Client: What chemical problem does this site pose for an antibody?

Consultant: The target is a sigma24 family RNA polymerase sigma factor from Planomonospora, possibly just one domain. Its largely helical site mixes hydrophobic side chains with acidic and basic ones, so a binder must cover greasy surface without leaving buried charges unpaired. All structures and binding effects here are computed, not measured.

Client: The target sequence is: MTEEDEAAFDEFLAARSTALLRTAILVCGASQHDAEDLGQHALEKVYRHWDRIRHDNPEAYARRVVVNAAISPRSPGTGRGRS

The starting antibody Fv is: VH: EVKLHQSGAELVNPGASVKISCKAPGYTSTSYLMEWVKQRPGHGLEWIGEIYLWRGVTNYNEKFKDKATFTADTSSNTAYMQLSSLTSDDSAVYYCAKLVGLYWGQGTTVTVSS VL: DIELTQSPSSMYASLGERVTITCKASQDIRNALNWFQQKPGKSPKTLIYHANLLEDGVPSRFSGSGSGQDYSLIISSLEFEDMGIYYCLQDLSIPATFGGGTKLELK

In silico complex, binder last:
Amino acid sequence: MTEEDEAAFDEFLAARSTALLRTAILVCGASQHDAEDLGQHALEKVYRHWDRIRHDNPEAYARRVVVNAAISPRSPGTGRGRS
Amino acid sequence: EVKLHQSGAELVNPGASVKISCKAPGYTSTSYLMEWVKQRPGHGLEWIGEIYLWRGVTNYNEKFKDKATFTADTSSNTAYMQLSSLTSDDSAVYYCAKLVGLYWGQGTTVTVSS
Amino acid sequence: DIELTQSPSSMYASLGERVTITCKASQDIRNALNWFQQKPGKSPKTLIYHANLLEDGVPSRFSGSGSGQDYSLIISSLEFEDMGIYYCLQDLSIPATFGGGTKLELK
């Protein structure tokens, strides 16, 4: 990524991460640790694909990652390393 | 359970600077967001700002942007807040917090001597 | 900035009494409101998040209600251990802002 792409991602991060974390808390219920991990996972996916999604509603992409990961049938609690 | 551990109380002279640390426990593999809050008797609670430890991106309350500077050390999972040009108005208890105030540190008392 | 007006600023109440504390936002905050308690000499403790969701380990006598600009914290039957200061916090927009607090004292 270029320096401009990195700066634009950091602007997105500053502007949208709190709202994304709130979404993760709502879909995870009581587990705030899982919500923090889920929010971070979604932001890392946005960063990895930034060149493609930067101009195509990256916030909606991040929210979809959070929602899809939260409803996954794979074990949510103990399966650390099995992402 | 997540516990935030802050550095100890500070007694400082006017005009000096102080640096407060906040460390998340070793069970936290990723730090997403660390927030800082000021509490003074008679002035309630004030949100100072936040840092995203992953990339070091900061948001400051406009009221504090010339007072507070946030940094982080991701290798030690530690966030820092430096307060500069201290005056008596800066005497307060300062908290770090995660998840928009869902987890709170124990507080760090800063006392600026007359 | 979103301003939160918390009422009352202080009150006395008896054991077993129903207590209601209100928080009014200067604009719609879409349930992005947290309630927390601070006992003397202690750090804050979260009670309610997202306006009405009870934090783990918080007694069921605590509840939150409201929407839009008007929110309430309710203690259905006051216990001795509920003495302290209660704050609301909005986390919808930056800067996050706090209510002025409500000091609750037993009569």

Consultant: Numbering runs sequentially along each chain, not by an antibody scheme. Binder residues are marked VH or VL, and unmarked residues are the target's. Each mutant is compared with the parent sequence, the best design up to that point.

Client: What does VL Tyr49Ala + Asp91His do?

Consultant: It is expected to help, and becomes the parent sequence. VL Ala49 gives up the tyrosine's packing on Ile25. VL His91 keeps the backbone hydrogen bond to Arg22 but trades the aspartate's salt bridge for packing. A ring may suit that arginine, though neither substitution is tested alone.

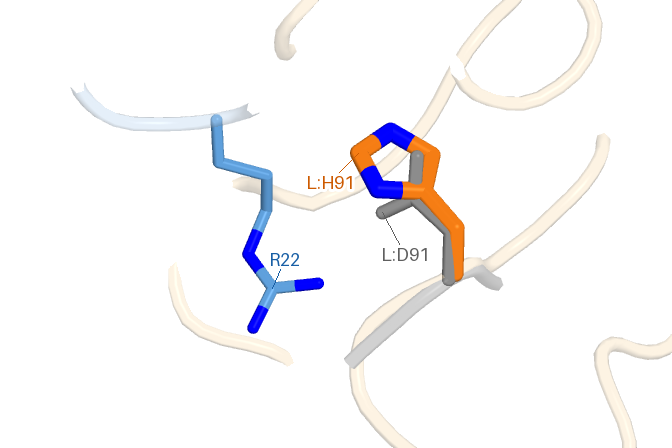
VL Asp91His beside Arg22, with the old side chain gray, the new one orange and target residues blue. Dashes in these pictures mark polar contacts in a single prediction; the text counts only contacts that most of the models share.

Client: And VH Tyr52Arg + Leu102Tyr with VL Leu54Asp?

Consultant: Predicted affinity is much lower. In the parent sequence, VH Tyr52 lies against Leu13, Ser17 and Leu43 and hydrogen bonds to Gln40. VH Leu102 rests on Gln32, while VL Leu54 grazes Ala30. The mutant cannot be placed reliably, but a positive charge among those leucines is a plausible cost.

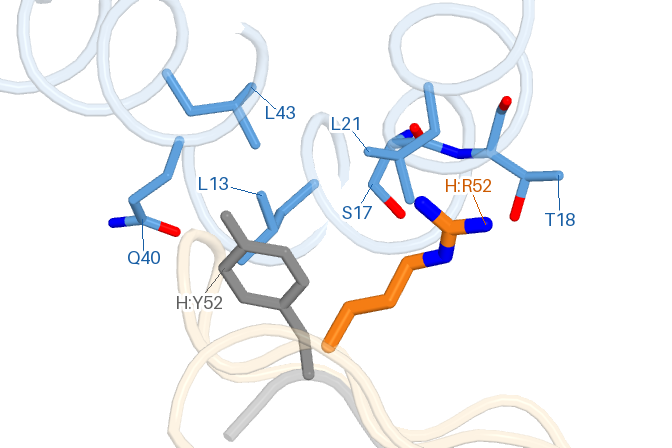
VH Tyr52Arg overlaid on the parent pose, near Leu13, Ser17, Gln40 and Leu43.

Client: What about VH Trp54Gly with VL Ala32Val + Asn52Asp?

Consultant: Computed binding drops sharply, leaving no dependable pose. VH Trp54 covers Phe9, Leu43, Glu44 and Tyr47, and glycine has no side chain to fill that space. Valine might also crowd Arg22, where VL Ala32 packs. VL Asn52 has no lasting contact to lose.

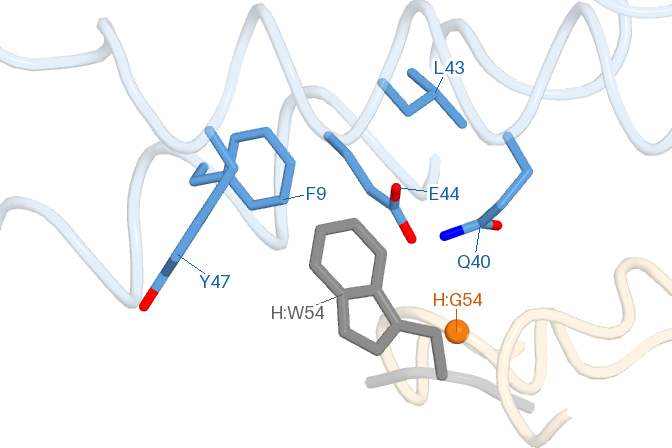
VH Trp54Gly overlaid on the parent pose, with Phe9, Leu43, Glu44 and Tyr47.

Client: How does VH Tyr27Phe + Lys98Leu fare?

Consultant: It is far less likely to bind, by the model, and its position is unresolved. Phenylalanine retains the ring that VH Tyr27 sets against His33. Leucine cannot reproduce the salt bridge from VH Lys98 to Glu36, so I suspect that substitution more.

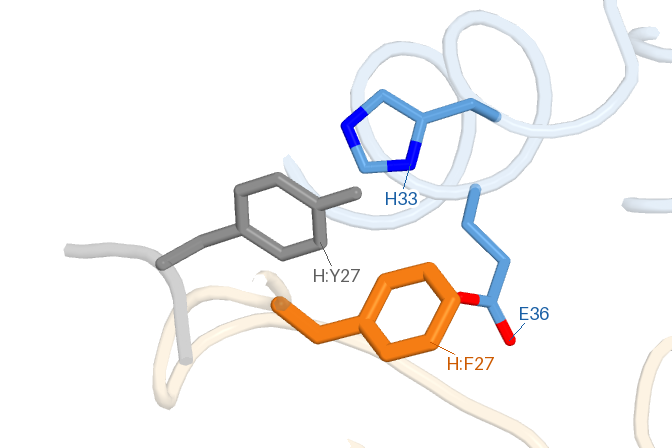
VH Tyr27Phe overlaid on the parent pose, beside His33 and Glu36.

Client: Suppose we take VL Ala49Tyr + Leu92Tyr?

Consultant: Computed binding goes up, and both substitutions carry forward. The restored framework residue VL Tyr49 reaches Ile25 and Ala30, a nonpolar surface that alanine leaves open. VL position 92 only brushes Arg22 with either side chain. The regained packing is the likelier explanation, and it suggests the earlier gain came from VL His91.

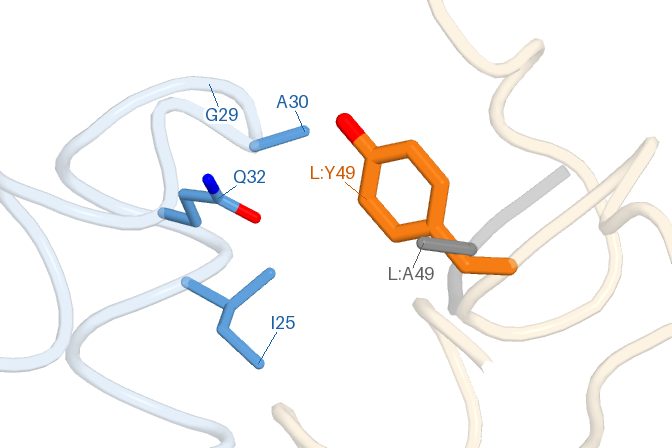
VL Ala49Tyr with Ile25, Gly29, Ala30 and Gln32.

Client: What happens with VH Lys98Glu and VL Glu55Asp + Tyr92Lys?

Consultant: This is expected to hurt badly, and no trustworthy complex emerges. In the parent pose, VH Glu98 would face Glu36, turning attraction into repulsion. VL Glu55 and Tyr92 make only glancing contact, with Ala30 and Arg22 respectively, although the new lysine could also repel that arginine.

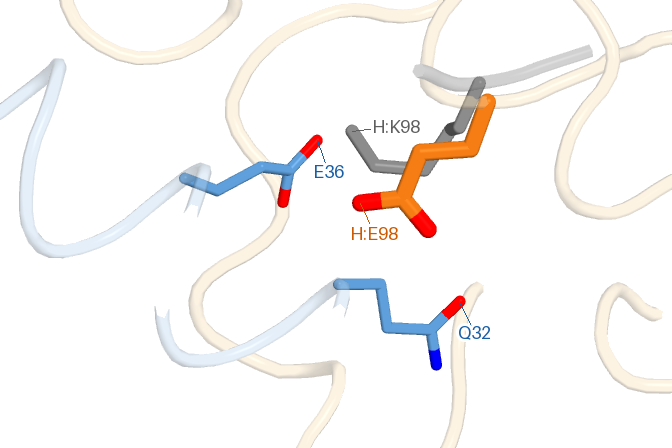
VH Lys98Glu overlaid on the parent pose, near Gln32 and Glu36.

Client: And VH Trp54His + Lys98Ile?

Consultant: Predicted affinity falls a long way, with the pose uncertain. Histidine is smaller and more polar than VH Trp54, so it probably covers Phe9, Leu43 and Tyr47 less well. Isoleucine offers Glu36 no countercharge. Either loss could be responsible.

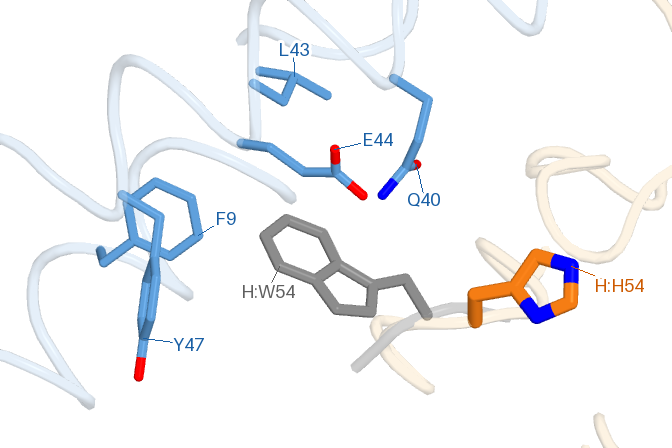
VH Trp54His overlaid on the parent pose, among Phe9, Gln40, Leu43, Glu44 and Tyr47.

Client: How about VH Tyr32Phe + Trp54Phe with VL His91Leu?

Consultant: By the model, binding becomes much less likely. VH Tyr32 hydrogen bonds to the Ser17 backbone while nestling against Leu21, Glu36, Gly39, Gln40 and Leu43, and phenylalanine lacks its hydroxyl. The ring at VH 54 shrinks, and leucine cannot make the side-chain hydrogen bond that VL His91 now forms with Arg22. With no reliable pose, these costs cannot be separated.

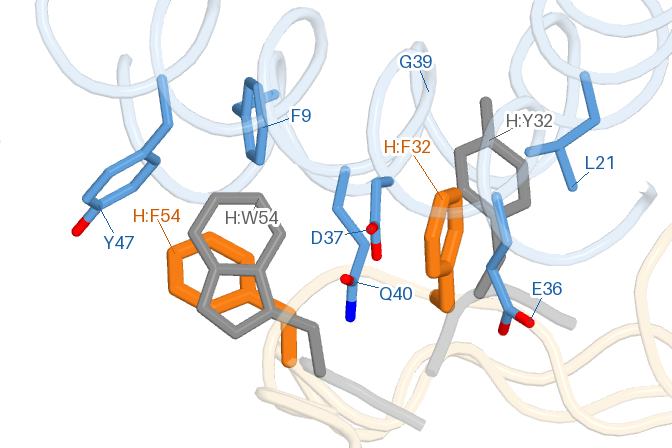
VH Tyr32Phe + Trp54Phe with Phe9, Leu21, Glu36, Gln40 and Tyr47.

Client: What comes of VH Gly26Leu + Val57Ile with VL Tyr92Asp?

Consultant: Computed binding goes down steeply. VH Ile57 meets Asp10, Leu13 and Ala14 just as valine does, and VL Asp92 still skims Arg22. VH Leu26 loses glycine's faint touch on His33, while VH Tyr52 gains a hydrogen bond to the Thr18 backbone. These contacts do not explain so large a drop.

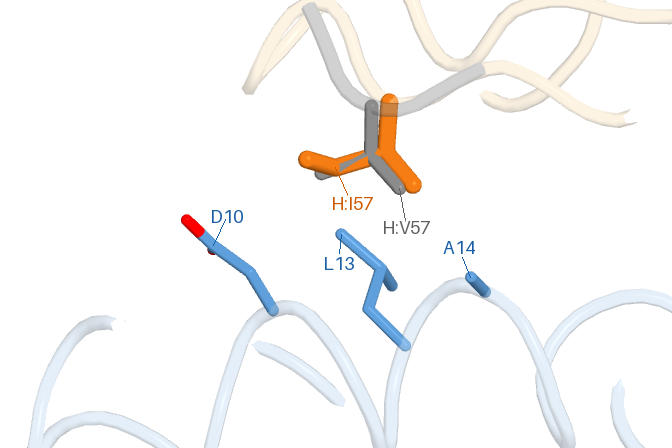
VH Val57Ile against Asp10, Leu13 and Ala14.

Client: And VH Lys98Tyr with VL Tyr92Val?

Consultant: Predicted affinity is far lower, and the antibody finds no convincing placement. VL Tyr92 has only a marginal contact with Arg22 to lose. That points toward VH position 98, where a bulky neutral ring cannot replace the charge pairing with Glu36.

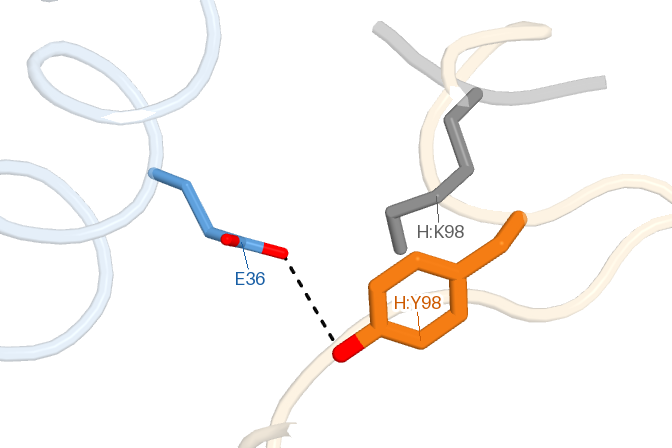
VH Lys98Tyr beside Glu36.

Client: What of VH Leu53Pro + Asn59Leu with VL Glu55His?

Consultant: This mutant is more likely to bind, by the model, and takes over as the parent sequence. VH Leu59 still packs on Ala14 but drops the asparagine's hydrogen bond to its backbone. VH position 53 has no persistent contact before or after, and VL His55 loses the light touch on Ala30. Leucine may suit alanine's methyl group, or proline may stiffen CDR-H2, but the contacts show no clear cause.

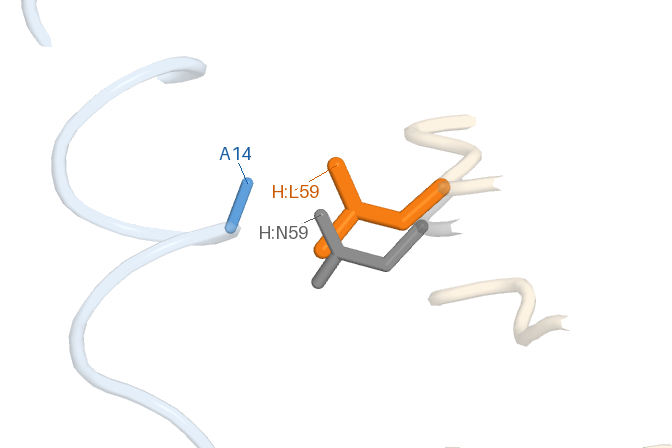
VH Asn59Leu beside Ala14.

Client: How does VH Arg55Phe + Lys98Thr compare?

Consultant: It is expected to hurt severely. VH Arg55 forms salt bridges with Glu6 and Asp10, hydrogen bonds to Tyr47 and lies along Phe9 and Leu13. Phenylalanine could imitate only the packing, and threonine removes the charge opposite Glu36. The mutant's pose is unreliable, but unpaired target acids are a reasonable explanation.

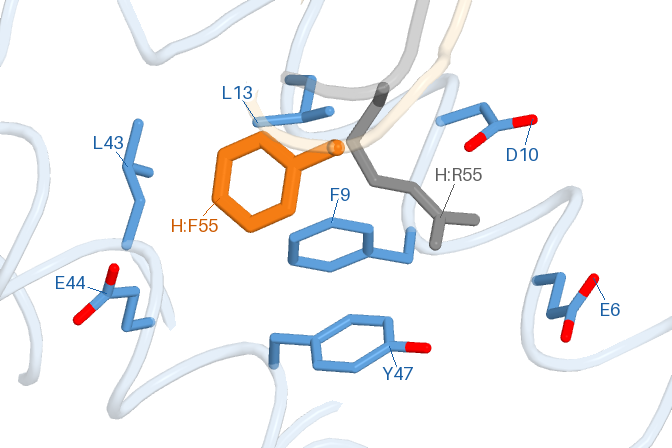
VH Arg55Phe with Glu6, Phe9, Asp10, Leu13 and Tyr47.

Client: And VH Tyr32Gln + Tyr103Ala?

Consultant: Computed binding goes down. VH Gln32 keeps only the packing on Glu36, losing the Ser17 hydrogen bond and the tyrosine's wider reach to Leu21 and Leu43. VH Ala103 scarcely reaches the target's Gln32, where tyrosine packs. A new backbone hydrogen bond from VH Gly101 to that glutamine apparently cannot make up for the missing rings.

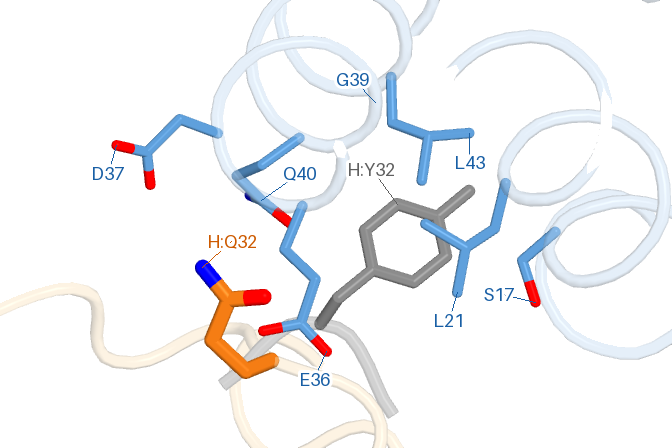
VH Tyr32Gln among Ser17, Leu21, Glu36, Gln40 and Leu43.

Client: What about VH Tyr32Ile + Leu33Arg with VL Tyr92Trp?

Consultant: The model makes it much less likely to bind and gives it no settled pose. Isoleucine has neither the flat ring nor the hydroxyl of VH Tyr32. Arginine might crowd Ser17 and Thr18, which VH Leu33 only just reaches. The VL substitution alters a fleeting contact with Arg22.

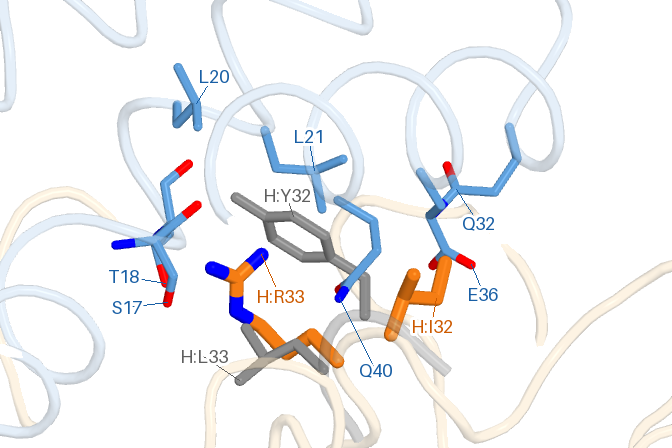
VH Tyr32Ile + Leu33Arg overlaid on the parent pose, near Ser17, Thr18, Leu21 and Glu36.

Client: And VH Thr30Ile + Tyr103Arg with VL Tyr92Asp?

Consultant: Predicted affinity is lower. VH Arg103 only grazes Gln32, VH position 30 stays out of steady contact, and VL position 92 remains marginal. VH Leu102 now packs on Gln32 and VL Asp56 on Ala30, but VL Arg30 comes close to the like-charged Arg22. That repulsion and the lost ring may both contribute.

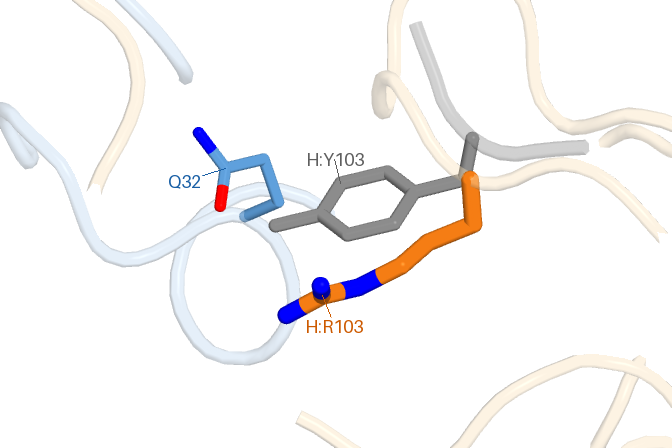
VH Tyr103Arg beside Gln32.

Client: Which design comes out best overall?

Consultant: The one carrying VH Leu53Pro + Asn59Leu and VL Glu55His + Asp91His + Leu92Tyr. Its predicted affinity is far higher than at the start, and its interface is modelled with confidence.

Its sequence is: VH: EVKLHQSGAELVNPGASVKISCKAPGYTSTSYLMEWVKQRPGHGLEWIGEIYPWRGVTLYNEKFKDKATFTADTSSNTAYMQLSSLTSDDSAVYYCAKLVGLYWGQGTTVTVSS VL: DIELTQSPSSMYASLGERVTITCKASQDIRNALNWFQQKPGKSPKTLIYHANLLHDGVPSRFSGSGSGQDYSLIISSLEFEDMGIYYCLQHYSIPATFGGGTKLELK

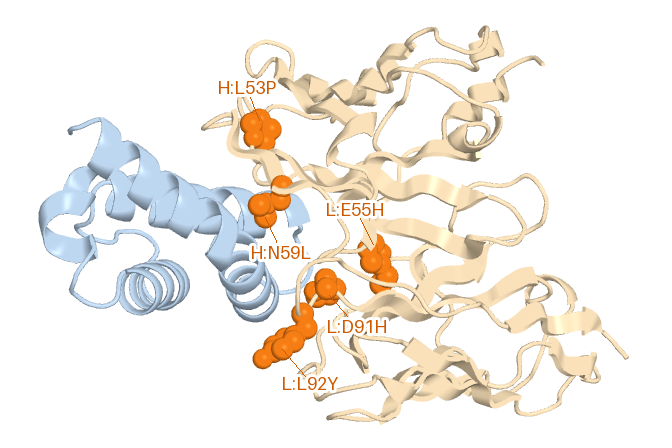
The whole final complex, target pale blue and binder pale orange, with side chains that differ from the start as orange spheres.

Client: So what does this target want from a binder?

Consultant: The predictions favor aromatic packing flanked by positive charges at the target's acids, though every mutant combines substitutions, so single-position preferences are inferences. The core calls for tyrosine at VH 32 and VH 52, for ring packing and hydrogen bonds around Ser17 and Gln40, and tryptophan at VH 54 over Phe9, Leu43 and Tyr47. VH Arg55 pairs with Glu6 and Asp10, and VH Lys98 with Glu36.

Around that core, the model favors VL His91 against Arg22, VH Tyr103 on Gln32 and leucine as an option at VH 59. VH Val100, VL Tyr49 and VL His50 cover the hydrophobic stretch from Leu21 to Leu26.

It disfavors shrinking the core rings, putting charge among the target's leucines, bringing positive charge near Arg22, and removing the acids' partners. Every mutant that replaces VH Lys98 has much lower predicted affinity.